# Minibinder variants against a cupin domain protein

The target was an (S)-ureidoglycine aminohydrolase cupin domain-containing protein from Alphaproteobacteria, possibly a single domain of it. The site spanned strands bearing charged and aromatic side chains, a helical pair of arginines, neighboring loops and the C-terminal tail.

Target sequence: MSNLRVIRLSPDGDDVQGLSDWEDIPARRVLAGKEAKVRRHKFFVGDRSGGQVRVGVSEATAYSEKIDSYPKDEFMHVIEGSVTIIHDDGREETFVAGDSFFMPSGFNGVWKQTETIKKYFMVFDESVGG

Starting 76-residue minibinder: MKQIIKDFKKIIKTIKSLDDEEEMQKFAKNAVAVAYENAKTDEERDKIRRAGSLMARYIAWGGWDSTLEDSLVIFE

Modelled complex:
Amino acid sequence: MSNLRVIRLSPDGDDVQGLSDWEDIPARRVLAGKEAKVRRHKFFVGDRSGGQVRVGVSEATAYSEKIDSYPKDEFMHVIEGSVTIIHDDGREETFVAGDSFFMPSGFNGVWKQTETIKKYFMVFDESVGG
Amino acid sequence: MKQIIKDFKKIIKTIKSLDDEEEMQKFAKNAVAVAYENAKTDEERDKIRRAGSLMARYIAWGGWDSTLEDSLVIFE
């Protein structure tokens, strides 16, 4: 049978390459924040029935965005920094280093960062159509 | 499947050169449809459709925990 192995995650990304170069977050997603940028490393990307699983670590500089029907189910664990989630009813929750949270597919609200965040993530990204 | 990967890498490169989401989506939709029609097997067609779906999602949502290159993993 297969020789699958457990994958150690690291806040520094890949053992050799580290995290990617910084990339611009597309301006069309940015509600507020100048030169919003992200970098990442994906430890695992794999097909599953009905979608794709991704596991990684990412950093993003301060910015905010409006979320209209989030397309993914995403588990997040904050390593450094923070983010505030503002619900459509106005309820706010702030997650800081050491906190974990889950954003379900279809979520509506605001992602608000006043500082750089670093987080582990696990995503299930549903492939639709056919 | 090697040719399909090469075709999708070219599609990704073109999408990255565009600035407008509507233009990106239109190009991606047309390019994926061509790849789908040229495919030889049902397995290839299914993978092309699923890769196209992931690309469309990236174009709409941009580059956090998703990249256009994630669509290539389906073909590996």

All structures, and every gain, loss or lack of change described here, were estimated by computation rather than measured. Each variant was made by editing the binder that was the best design so far, and was compared with it.

## 1. Positions 49, 65 and 66

Changing arginine 49 to tyrosine, aspartate 65 to histidine and serine 66 to glutamine greatly reduced predicted binding. Binder Asp65 had formed a salt bridge with target Lys119, while binder Ser66 had hydrogen-bonded to target Arg54. Losing the acidic group may have mattered, but the variant could not be placed reliably and no edit was isolated.

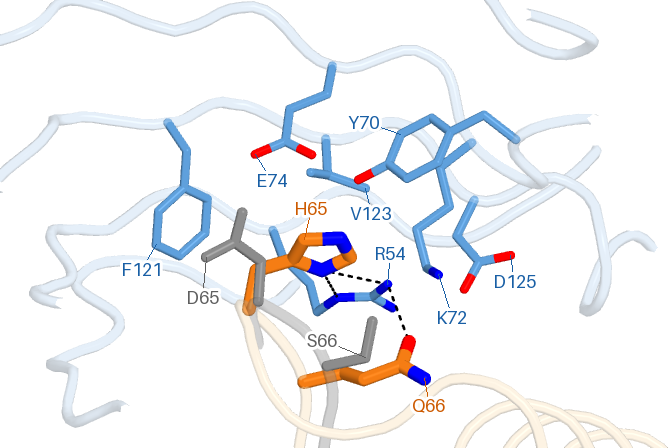
Aspartate 65 to histidine and serine 66 to glutamine near target Arg54, Glu74 and Phe121, with old side chains gray, new ones orange and target residues blue. In every panel, a dashed line is a polar contact in that particular model; a bond that most other predictions lack is treated as absent in the text.

## 2. Position 73

Valine 73 to isoleucine was computed to be unfavorable. The valine, in the binder's fourth helix, had rested against target Val45. There may have been little room for a larger side chain, although the new complex was too uncertain to show this.

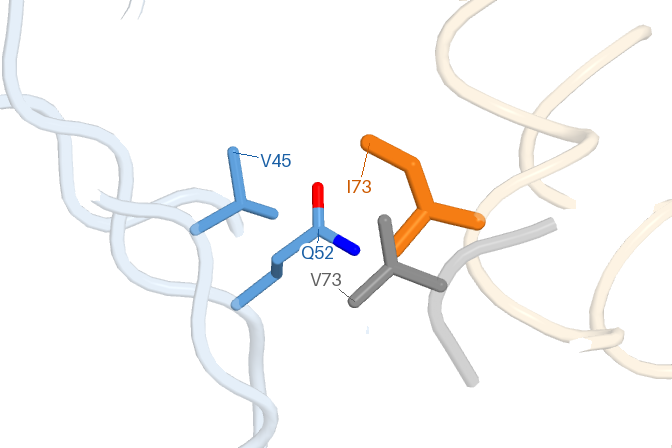
Valine 73 to isoleucine, beside target Val45 and Gln52.

## 3. Position 50

Arginine 50 to tyrosine was predicted to be very harmful. From the third helix, the arginine had paired with target Asp47 and touched target Ser127. No dependable arrangement emerged for the variant, but a neutral ring could not have supplied that salt bridge.

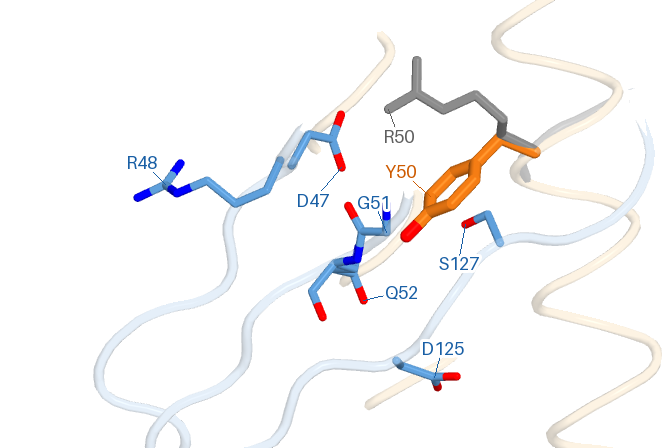
Arginine 50 to tyrosine, overlaid on the earlier design's pose near target Asp47 and Ser127.

## 4. Position 74

Changing isoleucine 74 to histidine gave a poorer predicted binder, so the starting design remained the best so far. The isoleucine, in the fourth helix, had lain against target Asp47. A polar ring perhaps fitted less well, though its contacts could not be modelled with confidence.

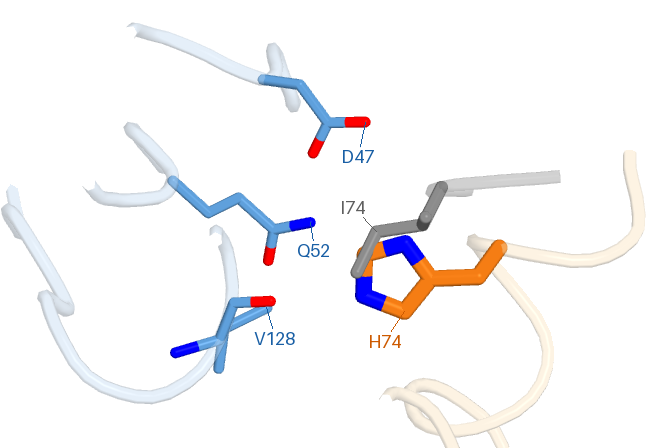
Isoleucine 74 to histidine, with target Asp47, Gln52 and Val128.

## 5. Positions 49, 53 and 58

With arginine 49 to leucine, serine 53 to tryptophan and tyrosine 58 to glutamine, predicted binding was greatly improved, and all three edits were carried forward. Along the binder's third helix, Leu49 kept the contact with target Gly129. The tryptophan replaced a hydrogen bond to the backbone of target Val128 with packing against target Ser127 and Val128. Whereas the tyrosine had only grazed target Arg28, the glutamine hydrogen-bonded to target Lys72 and Asp125, as suits an amide that can both accept and donate. This variant alone could not apportion the gain.

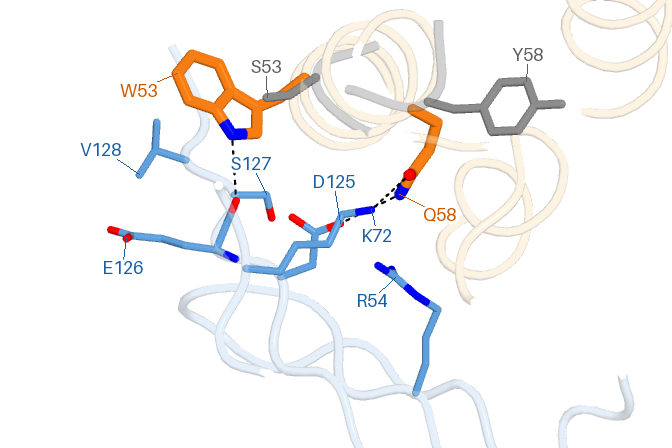
Serine 53 to tryptophan and tyrosine 58 to glutamine, with target Lys72, Asp125, Ser127 and Val128.

## 6. Position 61

Tryptophan 61 to threonine was far inferior by the score and was dropped. In the binder's loop, the indole had covered target Ile67, Asp68, Tyr70 and Pro71. The threonine made only a backbone hydrogen bond to target Arg29, suggesting that it was too small to cover this patch.

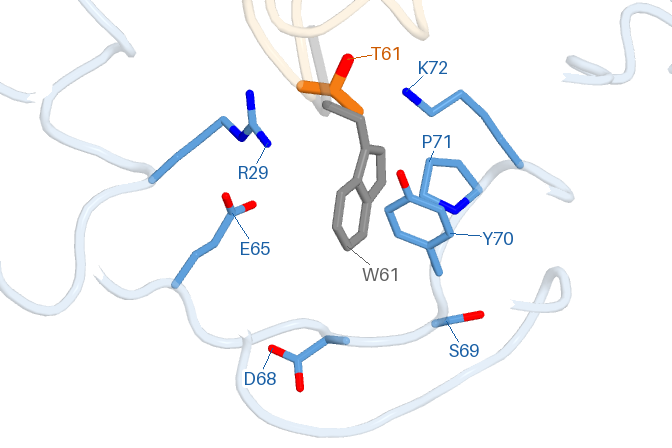
Tryptophan 61 to threonine, with target Arg29, Asp68, Tyr70 and Pro71.

## 7. Position 62

Glycine 62 to proline was predicted to be helpful and was kept. The loop glycine had scarcely reached target Pro26 and Arg29, whereas proline nestled against both and against target Arg28. Binder Arg50 also regained its salt bridge with target Asp47. The ring plausibly helped by adding contact surface and stiffening the loop.

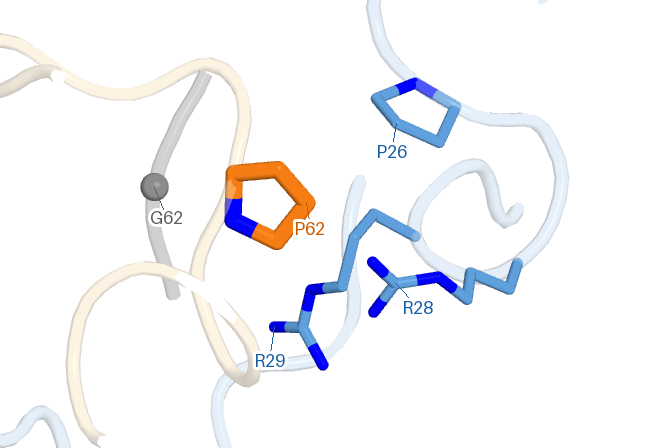
Glycine 62 to proline, beside target Pro26, Arg28 and Arg29.

## 8. Position 53

Returning tryptophan 53 to serine reduced predicted binding, so tryptophan stayed. Both residues touched target Val128 and hydrogen-bonded to its backbone, leaving the difference unexplained locally, although binder Gln58 lost its bond to target Lys72. The reversal suggested that tryptophan had contributed to the gain in variant 5.

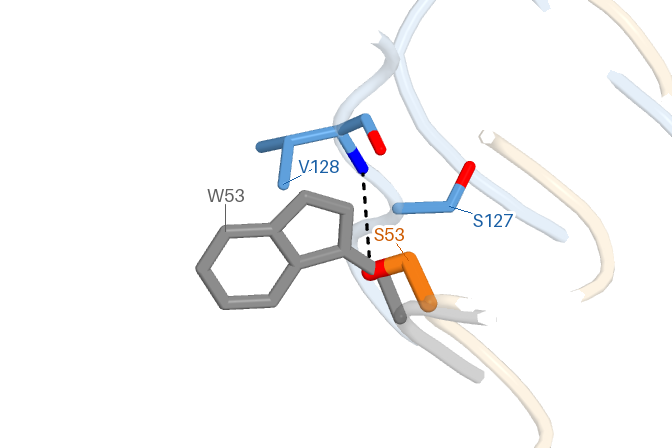
Tryptophan 53 to serine, next to target Ser127 and Val128.

## 9. Positions 46, 49 and 57

Together, aspartate 46 to glutamate, leucine 49 to phenylalanine and arginine 57 to isoleucine were computed to be highly unfavorable, and none was kept. The first two positions had lain by the target's terminal glycines. The arginine had formed a salt bridge with target Asp125 and a hydrogen bond to the backbone of target Glu126. Without a trustworthy model of the new complex, the cause remained unresolved.

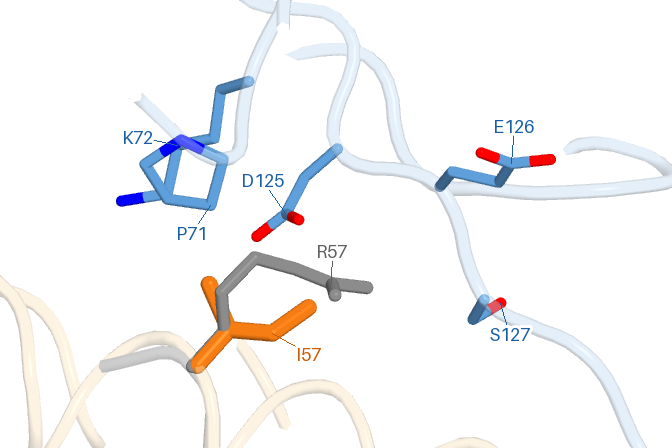
Arginine 57 to isoleucine, superimposed on the earlier design's pose near target Pro71, Asp125 and Glu126.

## 10. Position 57

Arginine 57 to threonine produced a better predicted binder, which became the best design so far. Threonine retained only the contact with target Pro71, giving up the salt bridge to target Asp125. Nearby, binder Arg50 gained packing against target Val128, and binder Trp53 reached target Ser127 while shifting its hydrogen bond to the backbone of target Glu126. Threonine may thus have let its neighbors settle against the tail.

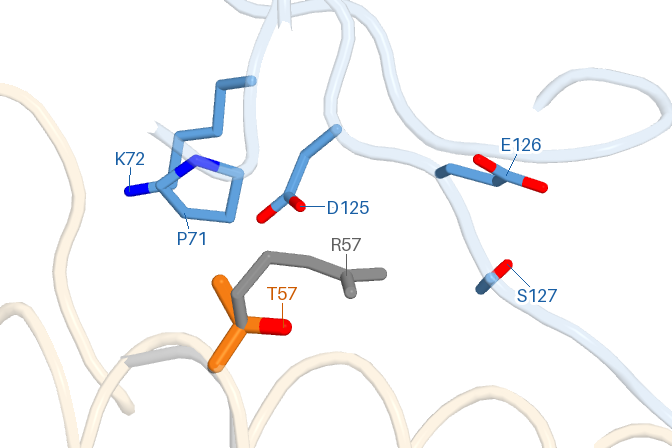
Arginine 57 to threonine, with target Pro71, Asp125 and Glu126.

## 11. Position 61

After the edit of tryptophan 61 to tyrosine, predicted binding was sharply reduced, and tryptophan was retained. Tyrosine still lay against target Arg29, Ile67, Tyr70 and Pro71, and added hydrogen bonds to target Arg29 and the Asp68 backbone. These contacts did not explain so large a loss, but together with variant 6 the result implied a preference for the broader indole.

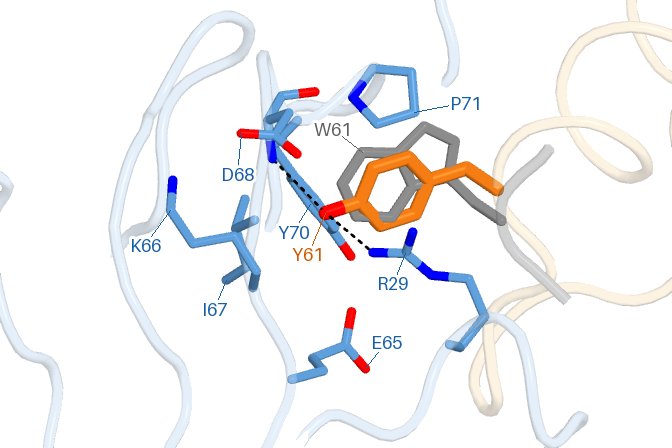
Tryptophan 61 to tyrosine, among target Arg29, Ile67, Asp68, Tyr70 and Pro71.

## 12. Positions 50, 57 and 70

The variant combining arginine 50 to asparagine, threonine 57 to lysine and aspartate 70 to glutamate was markedly inferior by the score and was set aside. Glutamate preserved the salt bridges to target Lys42 and Arg54, and lysine added one to target Asp125. Asparagine, however, lost the pairing with target Asp47 and much of the tail contact. That loss echoed variant 3, though the other edits could also have contributed.

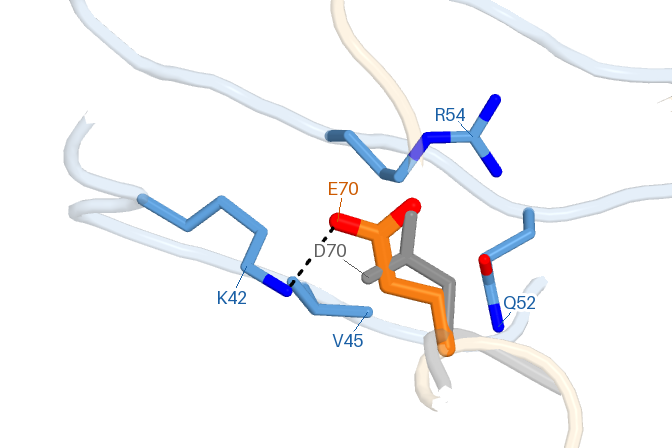
Aspartate 70 to glutamate, with target Lys42, Gln52 and Arg54.

## 13. Position 62

Proline 62 to glutamine was predicted to be strongly harmful and was not adopted. Glutamine still met target Pro26 but lost the packing against target Arg28 and Arg29. Since glycine had also ranked below proline, the compact, constrained ring appeared to suit this loop.

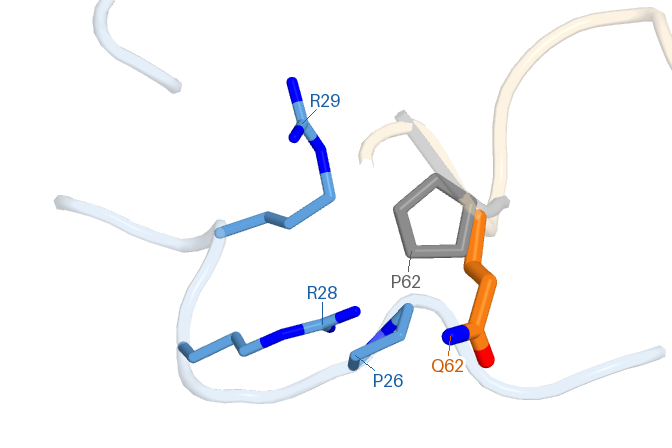
Proline 62 to glutamine, near target Pro26, Arg28 and Arg29.

## 14. Positions 50, 53 and 66

Changing arginine 50 to asparagine, tryptophan 53 to leucine and serine 66 to tyrosine yielded a much poorer predicted binder, which was discarded. The salt bridge to target Asp47 again disappeared, and leucine touched the tail without bonding to the backbone of target Glu126. Tyrosine leaned on target Arg54 and Lys72, where serine had made hydrogen bonds. Any of these polar losses could have mattered.

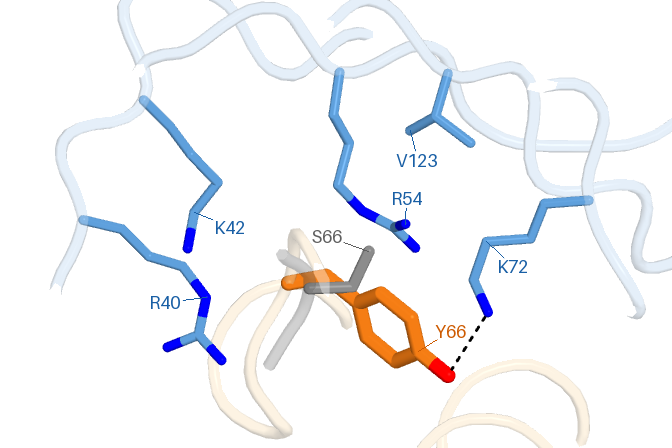
Serine 66 to tyrosine, with target Arg40, Lys42, Arg54 and Lys72.

## 15. Position 21

Glutamate 21 to aspartate was computed to be very unfavorable, so glutamate stayed. From the binder's second helix, both residues touched target Arg28, but only glutamate formed a salt bridge. The shorter side chain probably could not position its charge well enough.

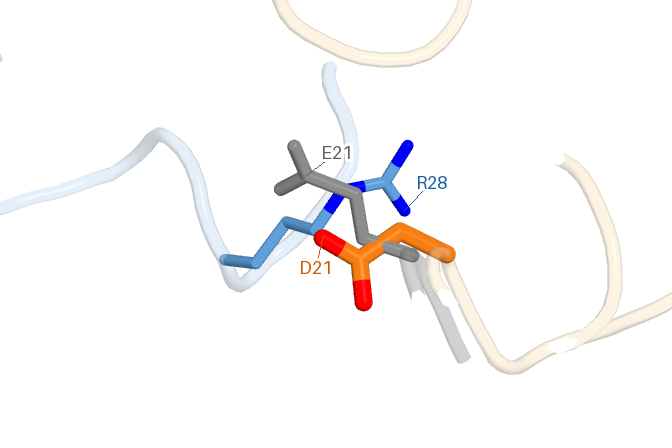
Glutamate 21 to aspartate, beside target Arg28.

## 16. Positions 65, 70 and 74

Aspartate 65 to threonine, aspartate 70 to alanine and isoleucine 74 to valine together reduced predicted binding severely and were rejected. The aspartates had paired with target Lys119, Lys42 and Arg54, and the isoleucine had touched target Asp47. Removing acids from this basic surface was a plausible cause, but the binder's placement was uncertain and the edits were not separated.

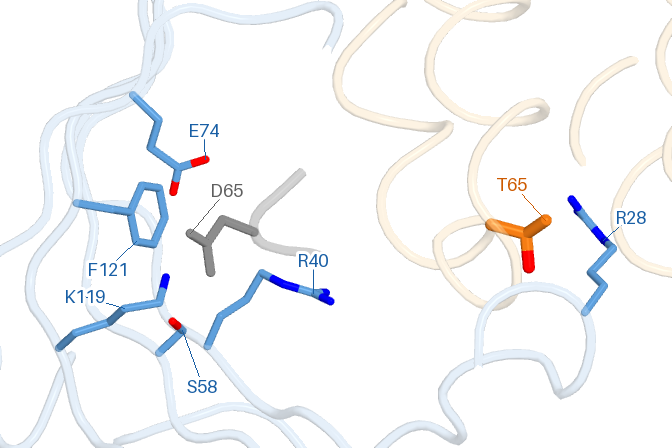
Aspartate 65 to threonine, laid onto the earlier design's pose near target Ser58, Lys119 and Phe121.

## The final design and the target's preferences

The best design overall was variant 10, a far better predicted binder than the start. It carried arginine 49 to leucine, serine 53 to tryptophan, arginine 57 to threonine, tyrosine 58 to glutamine and glycine 62 to proline, and its interface was modelled confidently.

Final sequence: MKQIIKDFKKIIKTIKSLDDEEEMQKFAKNAVAVAYENAKTDEERDKILRAGWLMATQIAWPGWDSTLEDSLVIFE

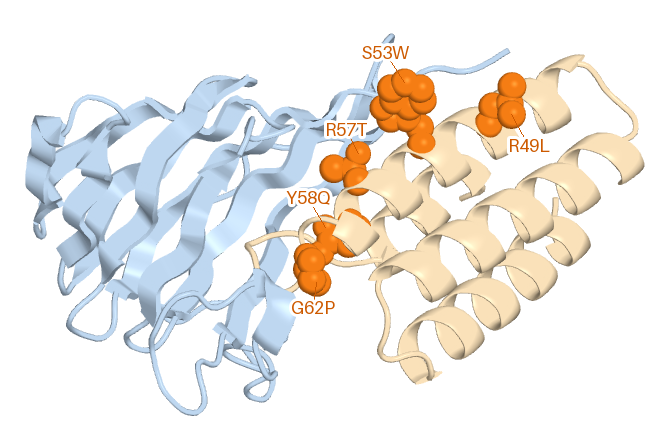
The final complex, with the target pale blue, the binder pale orange and side chains that differ from the start as orange spheres.

The predictions favored a binder loop with tryptophan at 61 against target Ile67, Tyr70 and Pro71, followed by proline at 62. Binder Trp64 lay against target Tyr70 and Trp111 but was never varied. In the third helix, they favored tryptophan at 53 along the target's tail and threonine over arginine at 57, while binder Leu49 and Gln58 were supported only in combination.

Long charged side chains were preferred at binder Glu21 and Arg50, opposite target Arg28 and Asp47. Binder Asp65, Ser66 and Asp70 complemented the target's basic residues, although they were edited only in groups, and aliphatic binder Val73 and Ile74 outranked their replacements. The predictions argued against shrinking the tryptophans at 53 and 61, replacing the proline, removing the arginine at 50 or shortening the glutamate at 21.